Designing a nanobody against 26S proteasome non-ATPase regulatory subunit 1

The target, from the Neoptera form of this proteasome subunit: MLHEDKNFPENKLAGMVASKVFYHLGSFEDALTYALGAGDLFDVNARNEYTETIIAKCIDYYIAQRIAFIETPKEAKPVDARLEEIVNRMIQRCLDDGQYRQALGIALETRRMDILRHLL

The starting binder, a 120-residue nanobody: QVQLQESGGGLVQPGGSLRLSCAASGSISRFSSMGWYRQAPGKQREQVATIRSLGFIYYADSVKGRFTISRDNAKNTVYLQMNSLKPEDTAVYYCNAEKADGDFGYEDSWGQGTQVTVSS

Predicted structure:
């Protein structure tokens, strides 16, 4: 009857609540884990300390994954699509805000040559 | 292996200031983040301030407006300027550096700690 619905908004909403609770408790790694599970319910444009912390951690892990992918491609795991999606949204936020130097900085640190070519 | 060495701790009266330094034995640009933790007797270690390569900065609520984190990549040093010190800031302060990896893990480097005592 409603089997198709049990993984959709209730699970993602619970993930966002758990993420914010863990952030409040200072458990930033758990906060990240649950935020990544929330998909598009994680709002990159919410300009608060919680959101900025999660974005910063996403960028850190994405940089590490990109470097591994480029430097050791036979051994690297695929880049996590959830991290890449958040980073793409953050870059778009920077562009929408007119913060072009920040967008460039993120693109450089993440080795995103595709984005660098479009910005330059 | 990068070694971290703190300095600048000591005894200070309430309302006073101290500047902590954390000198690294190698380049700090390789780390995802650097920062300061503190541990008072009988309490859990808590994060005080963290600075990331792209300018993201975290402060614990208890130190916002009083403490300022900064770094000097040329000197491989991170600083914590502590103003308006209170007795509750009394703790051992530890320098920390984190390097994220591609598997959602990280490696920590820790200093040995420097004692800060705020007492009249």
């Amino acid at each position: 009857m409603l089997h198709e619905d049990k993984n959709f908004p209730e699970n993602k909403l619970a993930g966002m609540v758990a993420s914010k609770v863990f952030y409040h408790l200072g458990s930033f790694e758990d906060a990240l884990t649950y935020a990544l599970g929330a998909g598009d319910l994680f709002d990159v444009n919410a300009r608060n300390e919680y959101t900025e912390t999660i974005i910063a951690k996403c960028i850190d892990y994405y940089i590490a994954q990109r470097i591994a992918f480029i430097e050791t491609p036979k051994e690297a795991k695929p880049v996590d699509a959830r991290l890449e999606e958040i980073v793409n949204r953050m870059i778009q936020r920077c562009l929408d805000d007119g913060q072009y130097r920040q967008a460039l900085g993120i693109a450089l640190e993440t080795r995103r040559m595709d984005i660098l070519r479009h910005l330059l | 292996q990068v070694q971290l060495q703190e300095s600048g701790g000591g005894l200070v009266q309430p309302g006073g200031s101290l500047r902590l330094s954390c000198a690294a034995s190698g380049s700090i640009s390789r780390f995802s983040s650097m920062g300061w933790y503190r541990q008072a007797p009988g309490k859990q270690r808590e994060q005080v301030a963290t600075i990331r390569s792209l300018g993201f900065i975290y402060y614990a609520d208890s130190v916002k407006g009083r403490f300022t984190i900064s770094r000097d990549n040329a000197k491989n040093t991170v600083y914590l300027q502590m103003n308006s010190l209170k007795p509750e800031d009394t703790a051992v302060y530890y320098c920390n550096a984190e390097k994220a990896d591609g598997d959602f893990g990280y490696e920590d480097s820790w200093g040995q700690g420097t004692q800060v005592t705020v007492s009249s």

The site was mostly helical and mixed charged target residues, including E29, E49, K57 and D60, with hydrophobic ones such as F28, L36, I59 and L83. The starting nanobody set CDR1 beside target D60, spread CDR2 over A56, I59 and the helix bearing G105, and extended CDR3 across Y61 and Q65. Residues are numbered sequentially along each chain, not by an antibody scheme.

However plausible they seem, all structures and binding effects here were computed, not measured. Each variant was built on and compared with the best design so far, called the incumbent. Mutations always refer to the binder.

Variant 1. The binder bearing S32Y was predicted to underperform the starting design by a wide margin. In CDR1, the small S32 had rested against target D60. The tyrosine version could not be placed reliably on the target, so its contacts are unknown, but a large ring may not have fitted where serine sat.

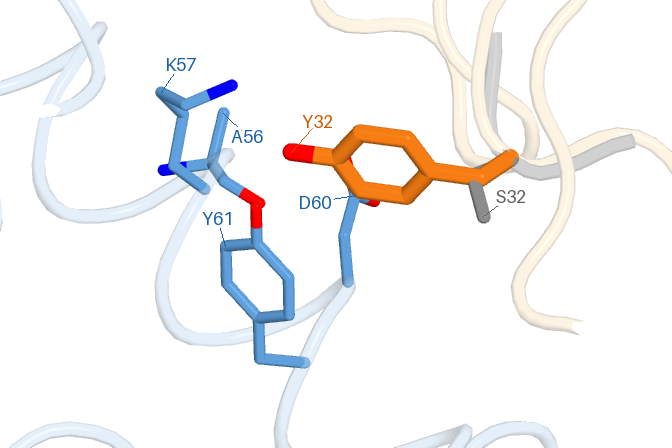
S32Y overlaid on the earlier design's pose, with the old side chain in gray, the new one in orange and target A56, K57, D60 and Y61 in blue. The close-ups each come from a single predicted structure, whose polar contacts are dashed; the text counts only contacts that most of the models share.

Variant 2. For the D103Q variant, the predicted strength of binding shrank sharply. D103, in CDR3, had formed a salt bridge with target K77, which neutral glutamine cannot do. No trustworthy complex emerged, leaving it unclear whether that pairing or some other effect on the loop was responsible.

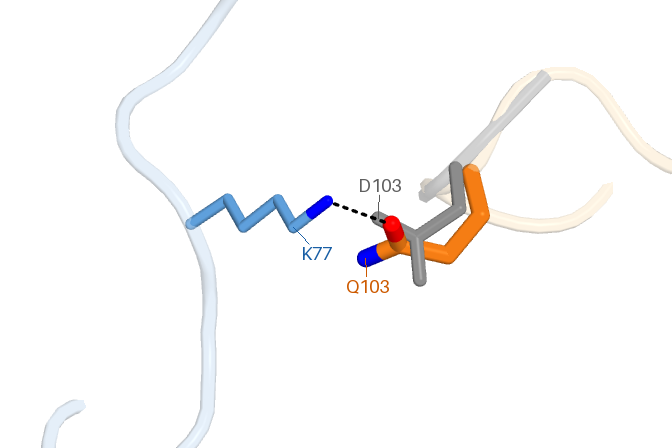
D103Q beside target K77.

Variant 3. Computationally, the binder carrying G102P bound favorably compared with the incumbent, and replaced it. Proline kept the backbone hydrogen bond that this CDR3 glycine had made to target Q65, and its ring settled against A64, Q65 and A68. Elsewhere, binder F56 reached target I55, and binder F104 gained a backbone hydrogen bond to target Y61. Proline probably helped by stiffening the loop while adding nonpolar contact.

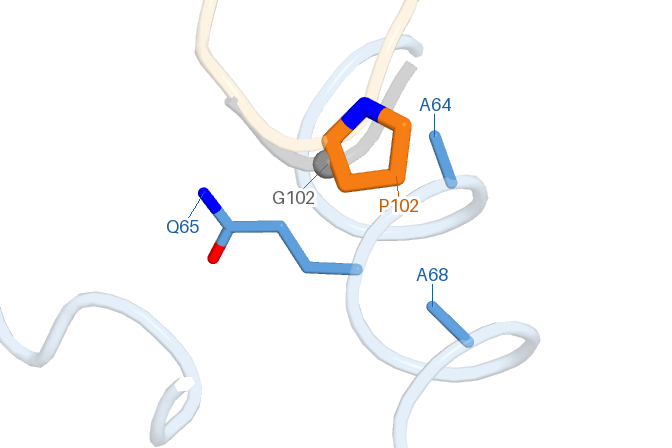
G102P with target A64, Q65 and A68.

Variant 4. The binder bearing F104I fell far short of the incumbent in the predictions. The CDR3 phenylalanine had lain among target L32, L36, Y61, D80 and L83, a largely hydrophobic patch. With isoleucine there was no dependable binding arrangement. Since both side chains are nonpolar, shape may have been the problem, as isoleucine branches close to the backbone.

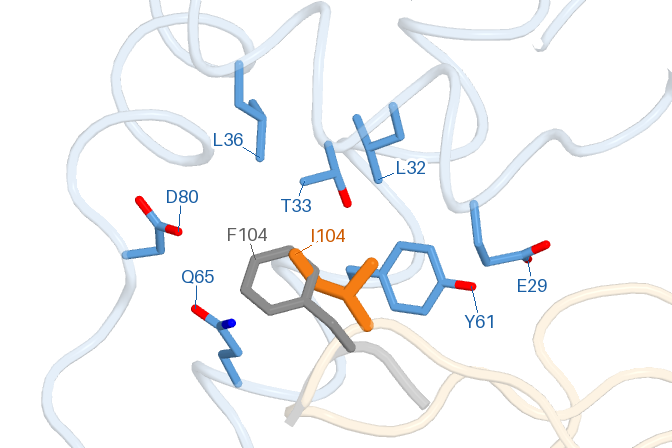
F104I near target L32, L36, Y61 and D80.

Variant 5. For Y58F+Y106F, modelled binding grew stronger, and both mutations joined G102P in the incumbent. Each removed a hydroxyl. In CDR2, Y58 had only grazed target Y23, whereas F58 lay against E49; in CDR3, position 106 stayed against target E29. Binder Q44 gained a hydrogen bond to the backbone of target L25, binder Q47 met target F28, and binder R52 nestled against target D60 while shedding a like-charge encounter with K57. Binder K64 lost its salt bridge to target E49, and binder F56 left target I55. Neither mutation can be credited separately.

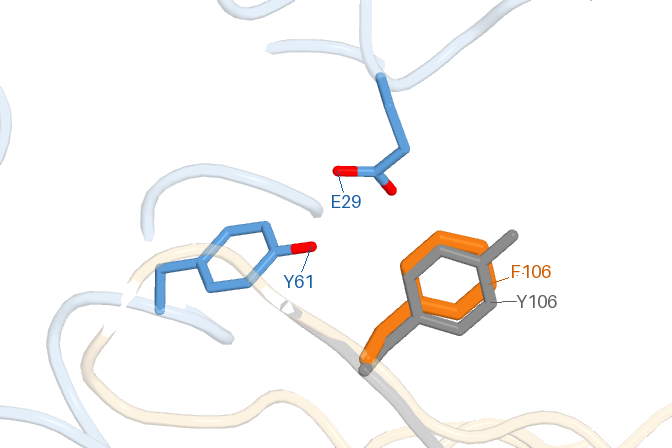
Y106F with target E29 and Y61.

Variant 6. In the calculations, the binder carrying F56I+F104M bound less favorably than the incumbent. F56 in CDR2, which by now sat against target M90 and Q102, gave way to an isoleucine touching target I106. Methionine at 104 held on to target Y61 and L83 but not L36 or D80, and the hydrogen bond from binder Q44 disappeared. Losing either ring could have contributed.

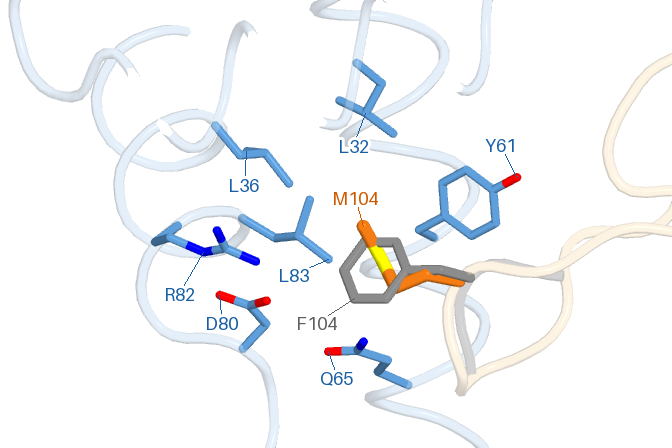
F104M among target L36, Y61, D80 and L83.

Variant 7. The binder bearing R52Y+P102R was predicted to perform far below the incumbent. R52 in CDR2 had contacted target A56 and formed a salt bridge with D60, while binder P102 had covered target A64, Q65 and A68. The variant had no convincing placement, and this pair alone could not show which mutation did the damage.

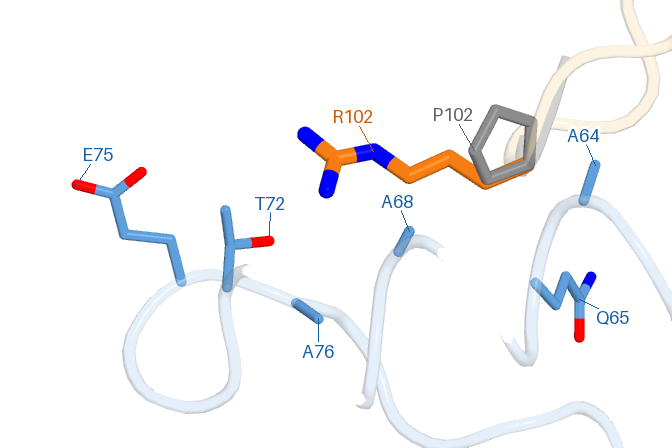
P102R near target A64, Q65, A68 and E75.

Variant 8. With R52Y alone, the computed strength of binding dropped steeply, and the binding arrangement was again uncertain. This mutation was therefore harmful even with binder P102 in place. A likely reason is that a rigid, neutral ring suited the space by target A56 and D60 poorly, and could not replace arginine's salt bridge.

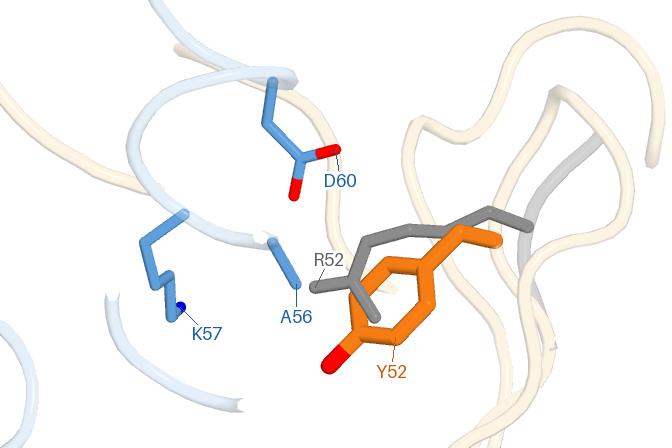
R52Y overlaid on the earlier design's pose, with target A56, K57 and D60.

Variant 9. Computationally, the binder carrying S29F compared unfavorably with the incumbent. Neither serine nor phenylalanine at this CDR1 position made lasting contact with the target. Binder R52 lost its close fit against target D60, which hints at an indirect effect, but the contacts do not really explain the result.

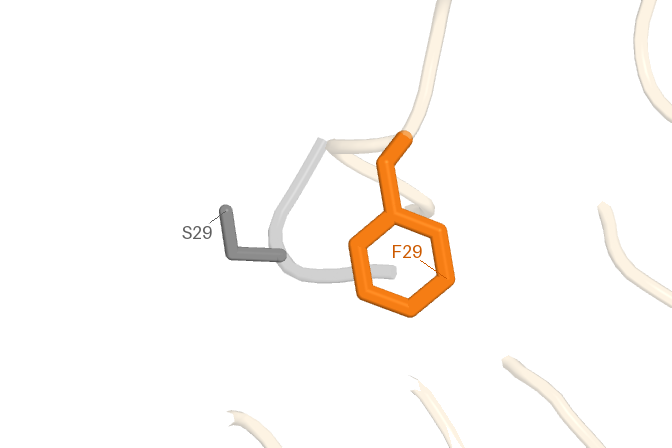
S29F with the old binder overlaid on the new pose and no target residue near enough to draw.

Variant 10. The binder bearing F104R was predicted to perform much like the incumbent, which was retained. Arginine gave up the contacts with target L36, Y61, D80 and L83 and merely brushed E29. Binder A100 also left target Y61, but binder F106 picked up target L32 and K57. That rearrangement of CDR3 may have offset the loss of the ring.

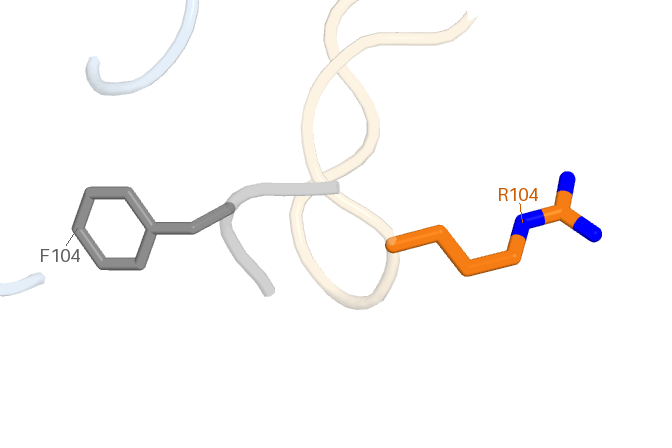
F104R with the old binder overlaid on the new pose and no target residue within drawing range.

Variant 11. For A100N+P102R, expected binding weakened greatly. In CDR3, A100 had been tucked against target D60 and Y61, close to where the binder's proline met target A64, Q65 and A68. No reliable complex was obtained. Larger polar side chains may have crowded this stretch, though the effect of A100N was not isolated.

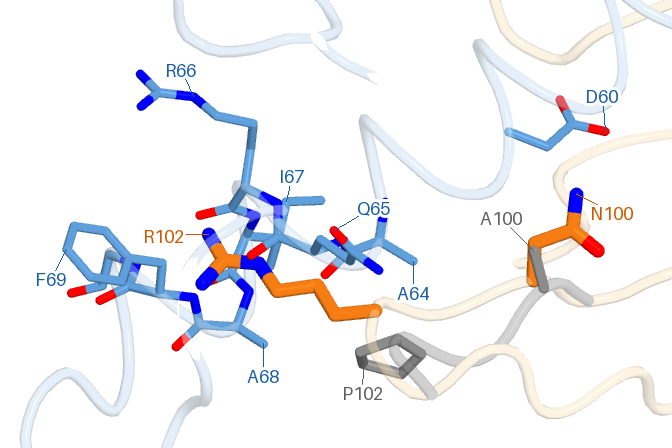
A100N+P102R overlaid on the earlier design's pose, near target D60, A64, Q65 and A68.

Variant 12. As modelled, the binder carrying F56Y+F104L bound less well than the incumbent. Tyrosine at 56 kept target M90, lost Q102, hydrogen-bonded to E52 and spread over I55, A56 and I59. Leucine at 104 retained only target Y61, to which it added a backbone hydrogen bond. The losses at 104 may have outweighed the new contacts at 56, but the two effects cannot be separated.

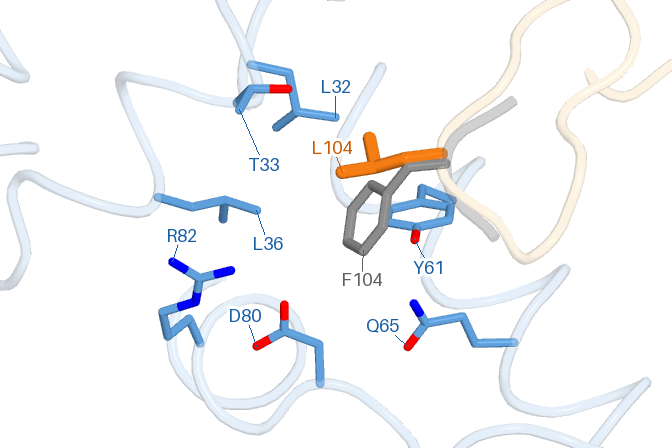
F104L near target L32, L36, Y61 and D80.

Variant 13. The binder bearing P102R alone greatly underperformed the incumbent in the predictions. Arginine preserved the contacts with target A64, Q65 and A68, including the backbone hydrogen bond. Elsewhere, binder S53 and D103 gained polar links to target E109 and K77, respectively, while binder Q44 and Q47 lost their contacts and binder R52 sat less snugly on target D60. This suggests that proline's value lay in shaping the loop and positioning the whole nanobody.

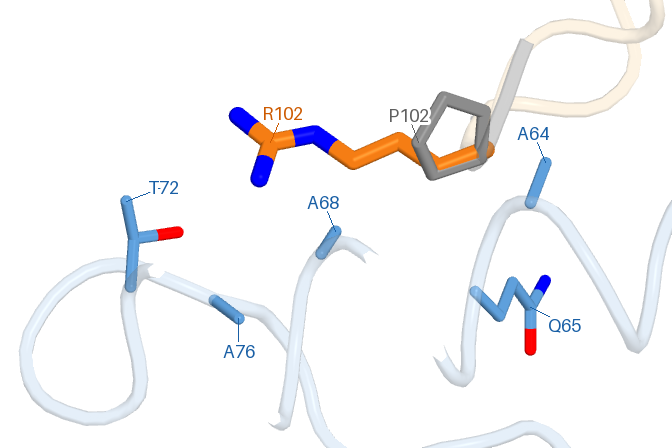
P102R with target A64, Q65, A68, T72 and A76.

Variant 14. For the F56T variant, predicted affinity declined. Threonine found no consistent partner where phenylalanine had met target M90 and Q102, probably because it was too short. Binder L54 gained target I59, but the framework contacts from Q44 and Q47 went, and binder R52 moved near the similarly charged target K57.

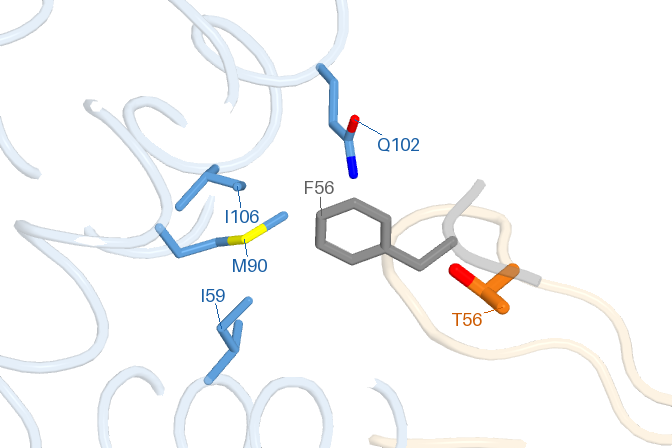
F56T with target I59, M90, Q102 and I106.

Variant 15. Computationally, the binder carrying F58R+G105A bound much less favorably than the incumbent. Arginine at 58 left target E49 to lie against E52 and hydrogen-bond to T53. Alanine at 105 in CDR3, like glycine before it, only skimmed target Y61. Binder R52 gained a salt bridge to target E109 but lost A56, and binder Q44 lost its hydrogen bond. Either mutation might have shifted the fit.

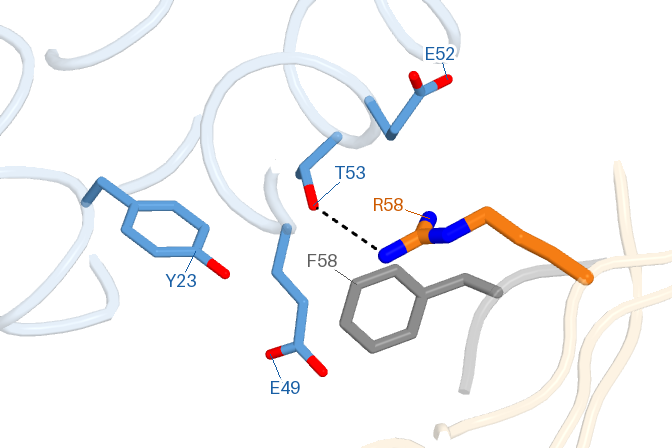
F58R with target Y23, E49, E52 and T53.

Variant 16. The binder bearing R52H was predicted to trail the incumbent. Histidine still fitted against target A56 and D60, but a hydrogen bond replaced the salt bridge to D60. The penalty was smaller than with tyrosine, consistent with a compact polar ring preserving part of what the positively charged arginine supplied.

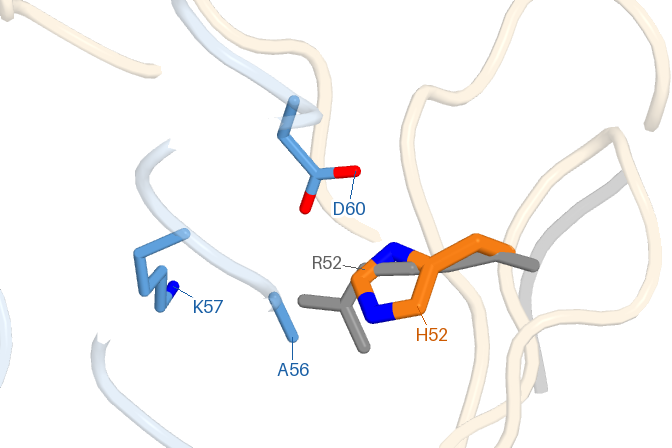
R52H with target A56, K57 and D60.

Variant 17. For S53T+F58L, the computed strength of binding held about level, and the incumbent stayed. Position 53 in CDR2 had only marginal contact with target E109 before and after. Leucine at 58 exchanged target E49 for E52 and T53, and binder D61 no longer pressed against target E49. In this pairing, at least, an aromatic ring at 58 appeared dispensable.

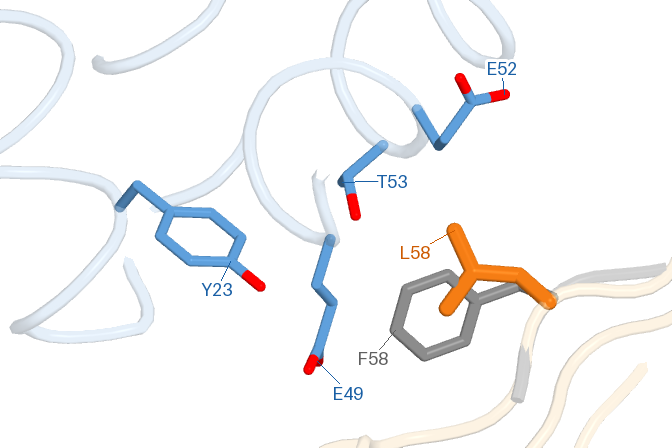
F58L with target Y23, E49, E52 and T53.

Variant 18. In the calculations, the binder carrying P102I bound far more weakly than the incumbent. Isoleucine kept target A64 and Q65 and the backbone hydrogen bond, but missed A68. Binder D103 gained a salt bridge to target K77, while binder Q44 lost its hydrogen bond. Hydrophobicity alone seemed insufficient, pointing again to proline's constraint on the backbone.

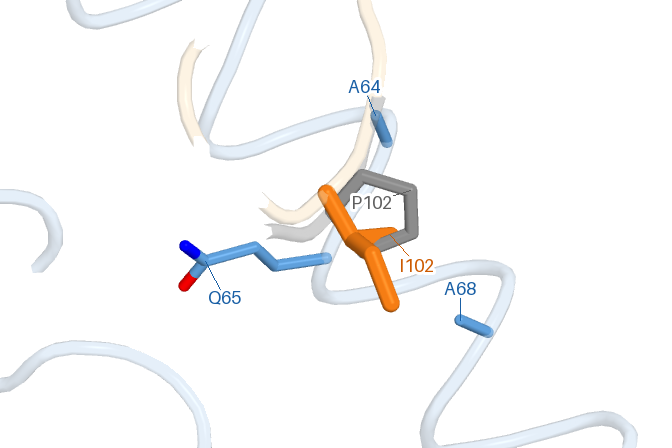
P102I with target A64, Q65 and A68.

Variant 19. The binder bearing F58W was predicted to underperform the incumbent. Tryptophan left target E49, hydrogen-bonded to Y23 and leaned on F28. Meanwhile, binder Q44 lost its bond to target L25 and binder R52 loosened against target D60, so accommodating the larger ring may have disturbed other parts of the interface.

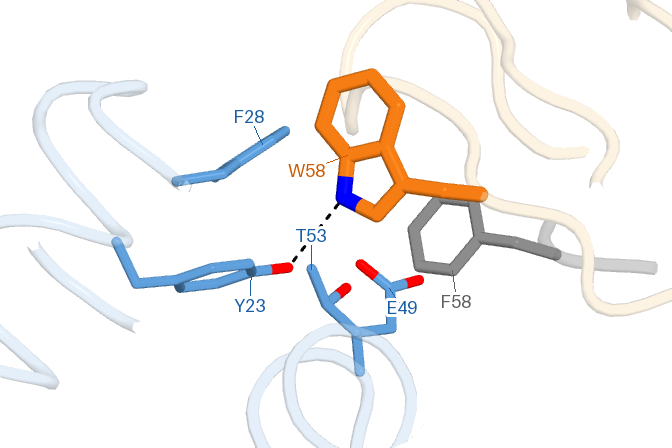
F58W with target Y23, F28, E49 and T53.

The best design overall was variant 5, carrying Y58F+G102P+Y106F, and it was predicted to bind far better than the start. Its modelled interface was a confident one.

The final sequence: QVQLQESGGGLVQPGGSLRLSCAASGSISRFSSMGWYRQAPGKQREQVATIRSLGFIFYADSVKGRFTISRDNAKNTVYLQMNSLKPEDTAVYYCNAEKADPDFGFEDSWGQGTQVTVSS

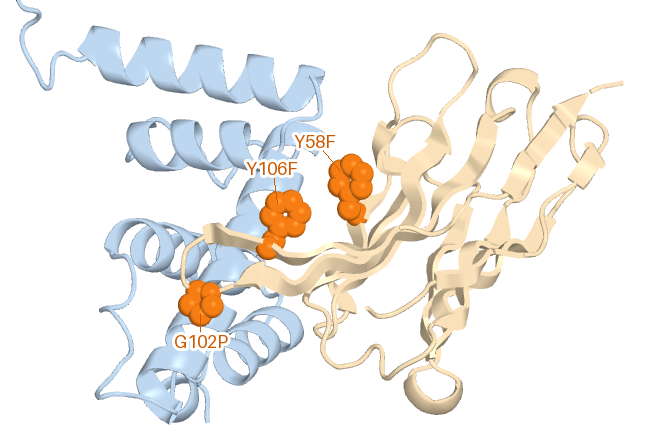
The whole final complex, with the target in pale blue, the binder in pale orange and the side chains changed by Y58F+G102P+Y106F as orange spheres.

For this target, the predictions most clearly favored proline at binder position 102, against target A64, Q65 and A68, and arginine at binder position 52, paired with target D60. Glycine, arginine and isoleucine were all inferior at 102 despite making the same backbone hydrogen bond. At 52, histidine was costly and tyrosine much more so.

Around those anchors, the predictions favored phenylalanine at binder position 56, facing target M90 and Q102, and at 58 and 106, facing target E49 and E29, although the latter two were only introduced together. Leucine at 58 was tolerated alongside S53T, whereas tryptophan alone was not. Binder F104 covered the patch around target L36, Y61 and L83. Variants with nonpolar, nonaromatic replacements there all fared worse, two of them with a second mutation, yet arginine broke even, so that ring was not indispensable.

The predictions also argued against bulky rings in place of binder S29 or S32, and against glutamine at binder D103, even though its salt bridge was absent from the final interface. They favored a fit that kept binder A100 against target D60 and Y61, framework Y37 and Q47 against target F28, and framework Q44 bonded to target L25. Several weaker variants gained a local polar contact while losing that Q44 bond, so each new contact is best judged by what happens across the rest of the interface.